Reading an Interface: A Nanobody Against a TlpA-Family Protein

The target is a TlpA family protein disulfide reductase from a member of the Crocinitomicaceae, and the chain used here may be one domain of it. Proteins of this family have a thioredoxin-like fold and use a pair of cysteines to handle disulfide bonds.

Target sequence: MRAINFTLLNQEGEMVALSDYKGKVVLLDFWASWCGPCRKENPNLVEAYNKYHKSKFKNGKGFEVLSVSLDKNEKAWIKAIEKDQLEWDGHVWDKKGQIARKYGVRSIPHGFLIDGEGNIVAQGNDIRGIGLHIEIEKMLE

The site is a mixed surface. Strands supply Thr7, Leu8, Leu9, Asn10, Gly13, Met15, Trp93 and Asp94. Loops add Gln11, Glu12, Lys95, Lys96 and Gly97, and helices bring Glu74, Lys75, Trp77, Gln98 and Ile99. A binder therefore meets greasy side chains, both signs of charge and exposed backbone within a small area.

The binder is a nanobody, a single antibody domain that reaches its target mainly through three loops, CDR1, CDR2 and CDR3. Residues are numbered sequentially along each chain.

Starting binder sequence: DVQLQASGGGSVQAGGSLRLSCVASQNNIEQYAVGWYRQVPGSQRERVALIRGERIKYAGSVEGRFTISRDNAKNSIYLQMNNLKPEDSAVYYCRAAYDKEYWGQGTQVTVSS

Folding the sequences together gives this model.
């Protein structure tokens, strides 16, 4: 199943598109600062990012996280990025919720693991906690 | 699509003031990141001021002298420019962005010594 391309603004007001990540394995993560379960999952995303960021994959080179926030308050969004130490570049704001709707995201946290060709290979409960690492490991060269 | 119409440019002596206005064709501009940019020929376009949600950012070179504001009821974005300097001379563009970016036509600001 092919990931739907989109463009949203990062915290600096710059445009970031999912297609900018072509050639990399991407965790597309829908979250919000007010979402307790999302906040509890964030350390796991940080661990995965640090472990796999420079890895080689069957269908891509490098692992990235693209975090899509459903926050309504920008300050809360930015503060949570800092507090949870989400130290990757890919932070965008889906203030209207329109990208979440296109992805059929009805509750958060919800993630999509996307290969370097843009195909969704795992999502949702399959990639929470240890499941995220298991699914990334399956994609390694 | 959002159409943006900028106005308010002109010539002024150093120390003077100008107010730029930018009117959006669609309602709901509060959902967008909105701002003012400027460009001198041969240079890259530079961000002057940005409103996003409740956050306002200014370029360091204009902080304390320029004030960006937004009137959602009038679908308008303003830049109040005080204590203008010759280095503020440029073509000024308004911008609105969410999943695409939209630019107004430029308005020339010229500040003479």
């Amino acid at each position: 199943m092919r990931a739907i391309n989109f463009t949203l603004l990062n915290q600096e007001g710059e445009m970031v598109a999912l297609s900018d990540y072509k050639g990399k394995v991407v965790l597309l993560d829908f979250w919000a600062s007010w979402c307790g379960p999302c906040r509890k999952e964030n350390p796991n995303l940080v661990e995965a990012y640090n472990k796999y960021h420079k890895s080689k994959f069957k269908n891509g080179k490098g692992f990235e996280v693209l975090s899509v926030s459903l926050d309504k308050n920008e300050k809360a969004w930015i503060k949570a990025i800092e507090k949870d130490q989400l130290e990757w570049d890919g932070h965008v704001w889906d203030k209207k919720g329109q990208i979440a709707r296109k992805y059929g995201v009805r509750s958060i946290p919800h993630g999509f693991l996307i290969d370097g060709e843009g195909n969704i290979v795992a999502q949702g409960n399959d990639i929470r906690g240890i499941g995220l690492h298991i699914e990334i490991e399956k994609m390694l060269e | 699509d959002v159409q943006l119409q900028a106005s308010g440019g002109g010539s002024v002596q150093a120390g003077g003031s100008l107010r730029l206005s930018c009117v959006a064709s669609q309602n709901n501009i509060e959902q967008y990141a909105v701002g003012w940019y400027r460009q001198v020929p041969g240079s890259q376009r530079e961000r002057v001021a940005l409103i996003r949600g409740e956050r306002i950012k200014y370029a360091g070179s204009v902080e304390g002298r320029f004030t960006i504001s937004r009137d959602n009821a009038k679908n308008s974005i303003y830049l109040q420019m005080n204590n203008l300097k010759p280095e503020d001379s440029a073509v000024y563009y308004c911008r609105a962005a969410y999943d695409k970016e939209y630019w107004g036509q430029g308005t020339q600001v010229t500040v003479s010594s």

In the starting model, Arg52 and Arg55 in CDR2 form salt bridges with the target's Glu74, and Lys57 forms one with Glu12. In CDR3, Ala97 rests on Leu9, Glu101 lies against Met15, and Tyr98 reaches Leu8, Asp94, Lys95 and Lys96. Every structure and every verdict below is a model's computed opinion of the interface; none of it was measured in a laboratory.

The first mutant carries two changes, A33T in CDR1 and R95T in CDR3. It is predicted to diminish binding severely, so the starting binder remains the working design. Before the changes, Ala33 only grazes the target's Leu9, while the side chain of Arg95 hydrogen-bonds to the backbone of Gly13. Afterward the model cannot place either threonine with confidence. Threonine is much shorter than arginine, so losing the reach to Gly13 may contribute, but the two changes are not separated.

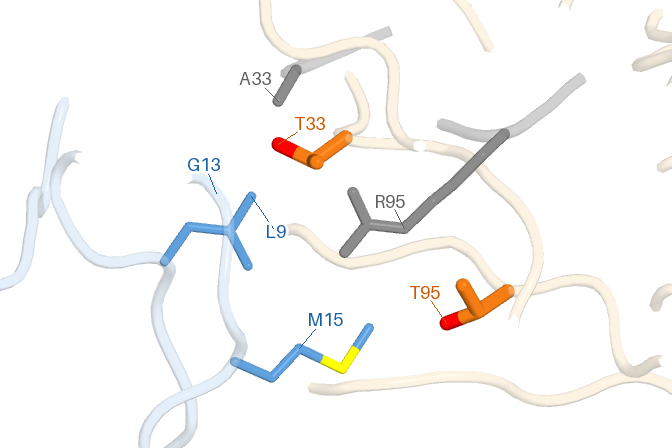
Close-up of A33T and R95T near the target's Leu9, Gly13 and Met15, with the old side chains gray, the new ones orange and the target's residues blue. The close-ups each come from a single predicted structure, whose polar contacts are dashed; the text goes by what most predictions agree on, which may be fewer bonds.

The next mutant combines L50S in CDR2 with Y98T in CDR3. The calculation disfavors it clearly, and the working design stays unchanged. Leu50 has only a marginal contact with the target's Glu12. Tyr98 does far more: it lies over Leu8 and Lys96, and hydrogen-bonds to Asp94 and to the backbone of Lys95 and Lys96. With the changes, neither new residue has a reliable placement. Threonine keeps a hydroxyl but has no aromatic ring, which is a plausible reason for the loss at position 98; the share due to Ser50 is unknown.

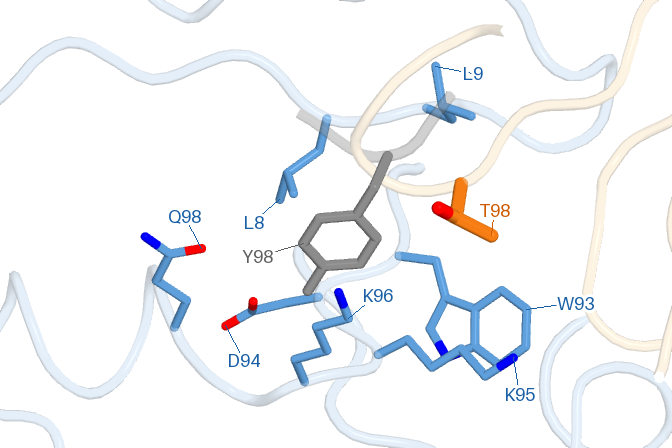
Close-up of Y98T with the target's Leu8, Leu9, Trp93, Asp94, Lys95, Lys96 and Gln98.

Now consider Y32Q in CDR1 together with E54M in CDR2. This mutant is expected to be a much weaker binder, and it is set aside. The old contacts give little warning: Tyr32 just brushes the target's Lys96, and Glu54 has no lasting contact at all. The new glutamine and methionine are not confidently positioned. The contacts do not explain so large a drop, and the pair cannot be divided into a harmful and a harmless half.

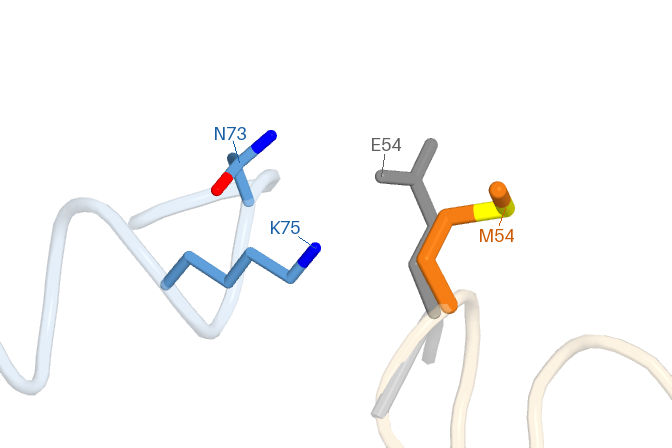
Close-up of E54M, laid onto the earlier design's pose, with the target's Asn73 and Lys75.

The fourth mutant joins R52M in CDR2 to D99V in CDR3. It is predicted to boost binding, and it becomes the working design. Arg52 had bridged to the target's Glu74, hydrogen-bonded to the backbone of Leu9 and Asn10, and lain against Leu9 and Trp93. Met52 gives up the polar links but stays against Leu9 and Trp93 and adds Gln11. At position 99, a hydrogen bond to Gln98 gives way to nonpolar contact with the same residue. Elsewhere, Glu54 gains a salt bridge with Lys75, while Tyr98 loses its contact with Leu8 and its hydrogen bond to Asp94. One inference is that uncharged side chains suit the greasy parts of this surface, though either change could be carrying the gain.

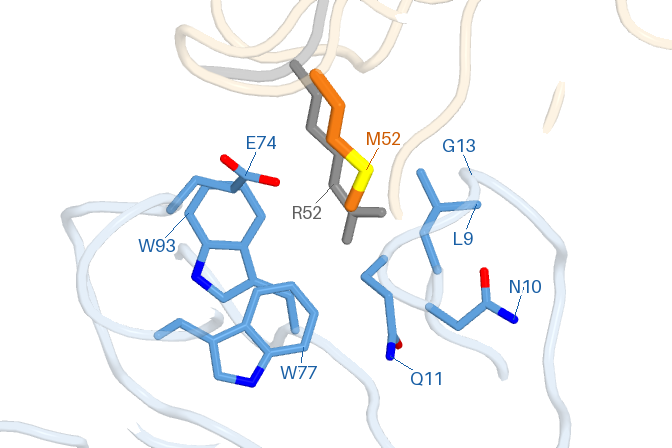
Close-up of R52M with the target's Leu9, Asn10, Gln11, Gly13, Glu74, Trp77 and Trp93.

With Met52 and Val99 in place, the next mutant tests R55K in CDR2 and Y98A in CDR3. Predicted binding is far weaker, and neither change is kept. Arg55 had a salt bridge with the target's Glu74, a hydrogen bond to the backbone of Gln11, and contact with Ile78. Tyr98 was still lying on Lys95 and Lys96 and hydrogen-bonding to their backbone. Neither replacement is placed with confidence. Lysine preserves the positive charge, whereas alanine removes the whole ring and hydroxyl, so Ala98 is the likelier source of trouble, though this is not proven.

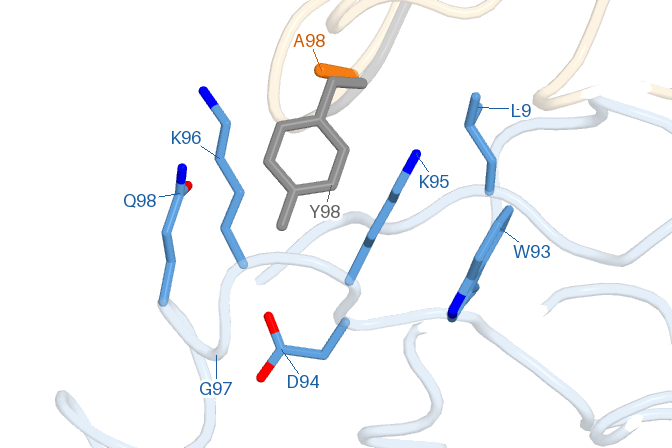
Close-up of Y98A with the target's Leu9, Trp93, Asp94, Lys95, Lys96, Gly97 and Gln98.

Two neighbors in CDR3 change in the following mutant, A97D and Y98I. The computed result is badly damaging, and the working design is retained. Ala97 had rested on the target's Leu9, and Tyr98 had held Lys95 and Lys96. After the changes, no dependable contacts remain to describe at either position. Aspartate puts a charge beside a nonpolar leucine, while isoleucine is greasy but cannot hydrogen-bond through its side chain. Both are reasonable suspects, and the prediction does not choose between them.

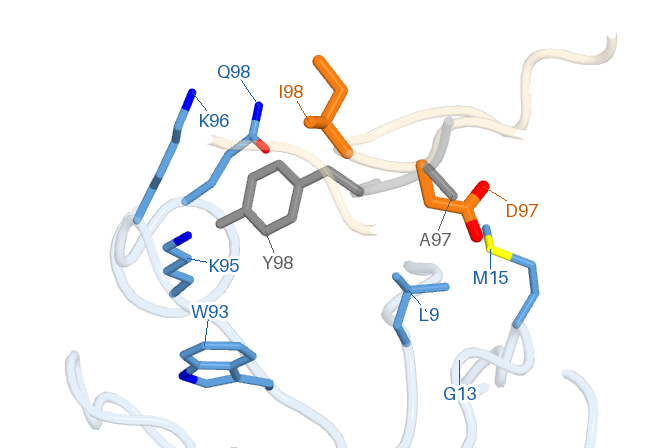
Close-up of Y98I and A97D, laid onto the earlier design's pose, with the target's Leu9, Gly13, Met15, Trp93, Lys95, Lys96 and Gln98.

Another mutant places R95Y alongside Y98R, both in CDR3. It is strongly disfavored by the calculation and goes no further. The original Arg95 side chain hydrogen-bonds to the backbone of the target's Gly13, and the original Tyr98 sits on Lys95 and Lys96. The model loses a trustworthy position for both replacements. Arg98 would bring positive charge toward two positively charged lysines, so repulsion may play a part, but the loss of Arg95 is mixed into the same result.

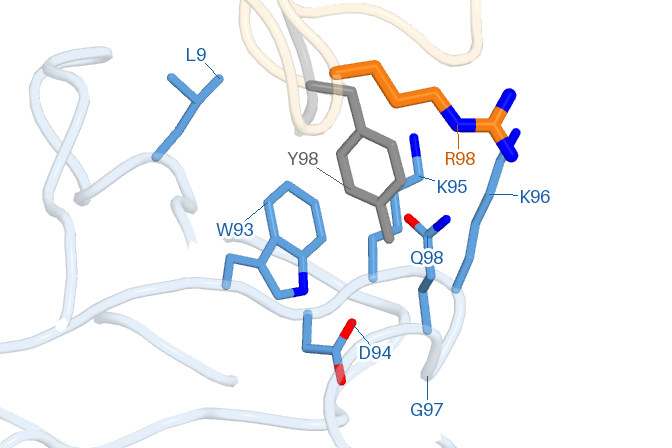
Close-up of Y98R, laid onto the earlier design's pose, with the target's Leu9, Trp93, Asp94, Lys95, Lys96, Gly97 and Gln98.

Attention moves to CDR2 with L50I and K57Y. This mutant is expected to be a weaker binder, and the working design stands. Here the model does offer a picture of the altered interface. Ile50 keeps the same light touch on the target's Glu12 and Gly13 that Leu50 had. Lys57, however, had a salt bridge with Glu12, and Tyr57 makes no lasting contact. A neutral tyrosine cannot replace that charge pairing, which probably accounts for some of the loss.

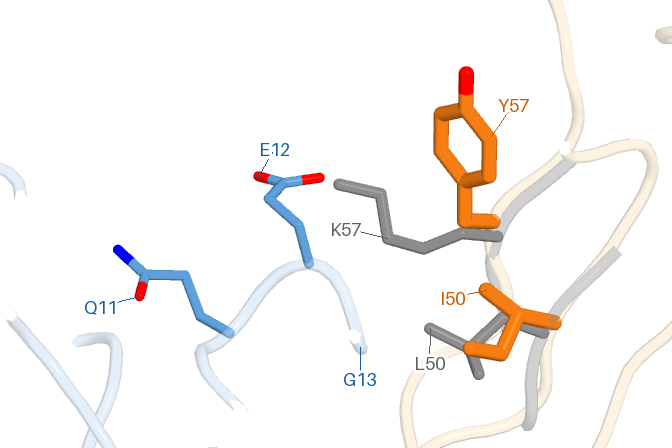
Close-up of K57Y and L50I with the target's Gln11, Glu12 and Gly13.

The next pair is L50Y in CDR2 and A97L in CDR3. Together they are predicted to be highly damaging, so both are dropped. Leu50 had only slight contact with the target's Glu12 and Gly13, while Ala97 sat directly on Leu9. Neither new side chain settles into a confident position. Both are larger than the residues they replace, so crowding is a fair guess, but which one causes it remains open.

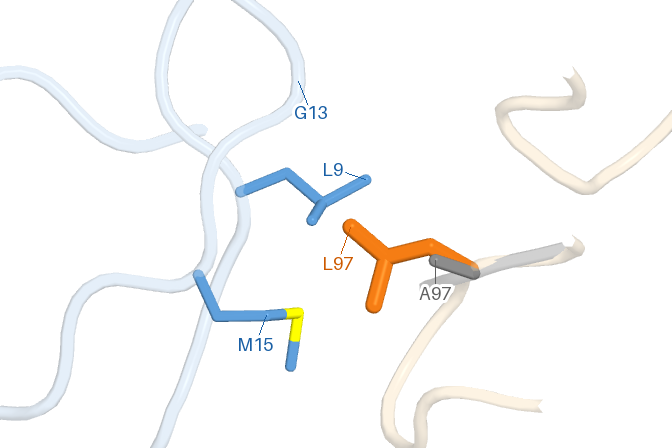
Close-up of A97L, laid onto the earlier design's pose, with the target's Leu9, Gly13 and Met15.

A97L appears again, this time beside Y98H. Binding is predicted to fall sharply, and the working design does not move. The contacts at stake are Ala97 against the target's Leu9, and Tyr98 over Lys95 and Lys96 with hydrogen bonds to their backbone. Once more the replacements have no reliable placement. Histidine keeps an aromatic ring, but a smaller one without tyrosine's hydroxyl, and this may matter. Leu97 is equally open to suspicion.

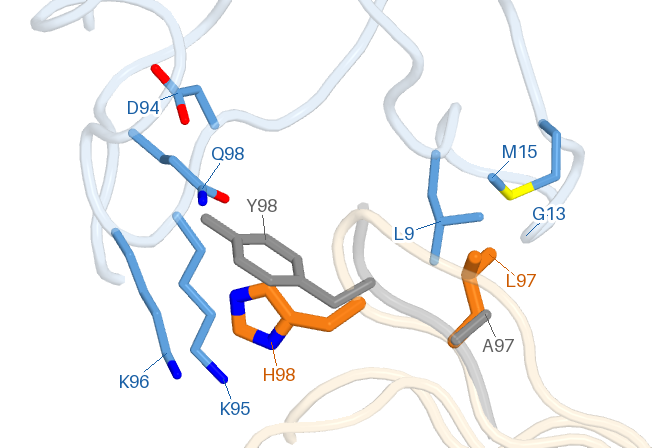
Close-up of Y98H and A97L, laid onto the earlier design's pose, with the target's Leu9, Gly13, Met15, Asp94, Lys95, Lys96 and Gln98.

R55Y in CDR2 and Y98S in CDR3 come next. The calculation rates this mutant far below the working design, which is kept. Arg55 had paired with the target's Glu74 and hydrogen-bonded to the backbone of Gln11; Tyr98 had covered Lys95 and Lys96. Neither tyrosine at 55 nor serine at 98 is modelled with confidence. Serine is small and has no ring to cover the lysines, a likely handicap, while the effect of Tyr55 alone cannot be read from this pair.

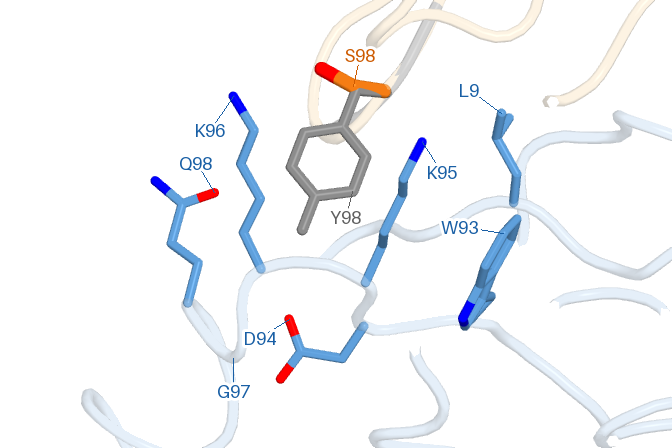
Close-up of Y98S, laid onto the earlier design's pose, with the target's Leu9, Trp93, Asp94, Lys95, Lys96, Gly97 and Gln98.

A larger ring is tried in Y98W, joined by V99H. Predicted binding is weaker, and the working design is unchanged. Trp98 still lies on the target's Lys96, but it loses contact with Lys95 and the hydrogen bonds to the backbone of both lysines. His99 stays against Gln98 and adds a hydrogen bond to it. The salt bridge between Glu54 and Lys75 also disappears. It seems that aromatic bulk alone does not replace tyrosine's mix of ring and hydroxyl, although His99 may share the blame.

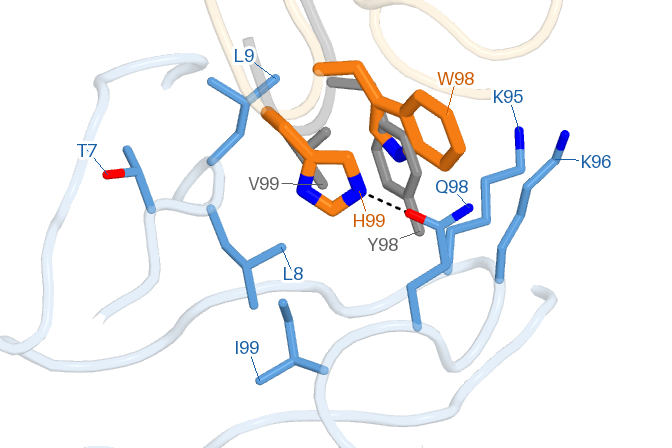
Close-up of Y98W and V99H with the target's Thr7, Leu8, Leu9, Lys95, Lys96, Gln98 and Ile99.

The next mutant pairs A33V in CDR1 with K100S in CDR3. It is predicted to be advantageous, and both changes enter the working design. Where Ala33 only skimmed the target's Leu9, Val33 makes firm contact with it. Position 100 stays at the edge of Met15 before and after. Met52 now also reaches Glu74, and Tyr98 regains Leu8 and its hydrogen bond to Asp94. A larger nonpolar side chain facing a leucine is a sensible source of the gain, but Ser100 came along with it and has not been tested alone.

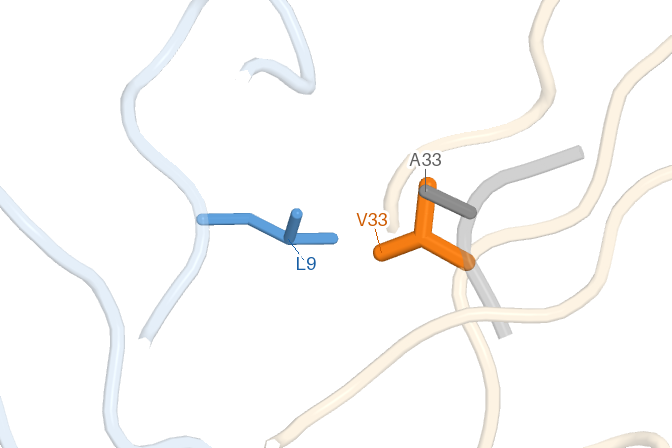
Close-up of A33V with the target's Leu9.

On this updated background, Y98S returns, now with V99T. The mutant is disfavored by the calculation, and Tyr98 and Val99 stay. Tyr98 had been lying across the target's Leu8, Asp94, Lys95, Lys96 and Gln98, with hydrogen bonds to Asp94 and to the backbone of Lys96 and Gln98. Ser98 keeps only faint contact with Leu8, Leu9 and Met15. Val99 had sat on Gln98 and Ile99, its own backbone hydrogen-bonding to Thr7; Thr99 has only loose contacts. Two small polar side chains probably cover this surface poorly.

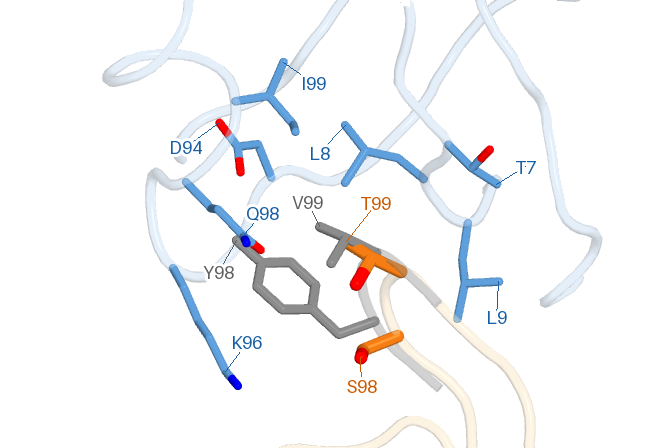
Close-up of Y98S and V99T with the target's Thr7, Leu8, Leu9, Asp94, Lys96, Gln98 and Ile99.

E30D in CDR1 is combined with R55S in CDR2. Predicted binding is stronger, and the working design takes on both changes. Asp30 keeps the same negative charge and the same slight contact with the target's Lys95 as Glu30. At position 55, a salt bridge with Glu74 and a hydrogen bond to the backbone of Gln11 are replaced by a single hydrogen bond from Ser55 to Glu74. Met52 also loses its contact with Glu74. The listed contacts shrink while the prediction improves, so they do not explain the gain.

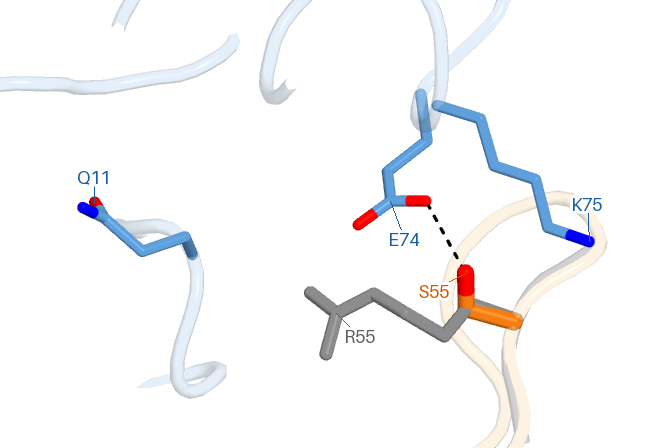
Close-up of R55S with the target's Gln11, Glu74 and Lys75.

This last working design is the best of the series, and it is predicted to bind far better than the starting binder. It carries E30D, A33V, R52M, R55S, D99V and K100S.

Final binder sequence: DVQLQASGGGSVQAGGSLRLSCVASQNNIDQYVVGWYRQVPGSQRERVALIMGESIKYAGSVEGRFTISRDNAKNSIYLQMNNLKPEDSAVYYCRAAYVSEYWGQGTQVTVSS

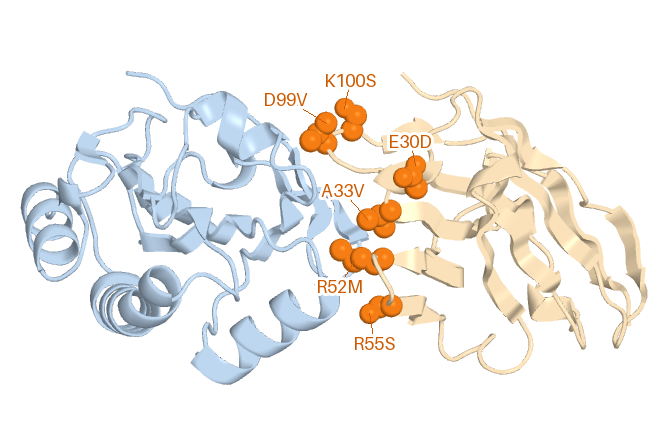
The whole final complex, with the target pale blue, the binder pale orange and the side chains that differ from the start shown as orange spheres.

What does this target want from a binder? The predictions favor tyrosine at 98 above all: each replacement tried there was disfavored, whether small, greasy, charged or aromatic, though always beside another change. Its ring and hydroxyl together serve a patch containing Leu8, Asp94 and the two lysines. Around Leu9, they favor compact nonpolar side chains, with valine at 33 and alanine kept at 97, where both aspartate and leucine appeared in failing pairs. Methionine at 52 suits the area by Leu9, Gln11 and Trp93, and valine at 99 suits Gln98 and Ile99; histidine and threonine at 99 came with losses.

Some polar anchors also look worth keeping. Arg95 reaches the backbone of Gly13, and both mutants that lost it fared much worse. Lys57 can pair with Glu12, and its one replacement was unfavorable. Near Glu74, a small serine at 55 is acceptable, so a positive charge there is not essential. Leu50 is best left alone, although its own role was never isolated. What the predictions advise against is shrinking or recharging position 98, crowding or charging position 97, and assuming that more polar links must mean a better binder.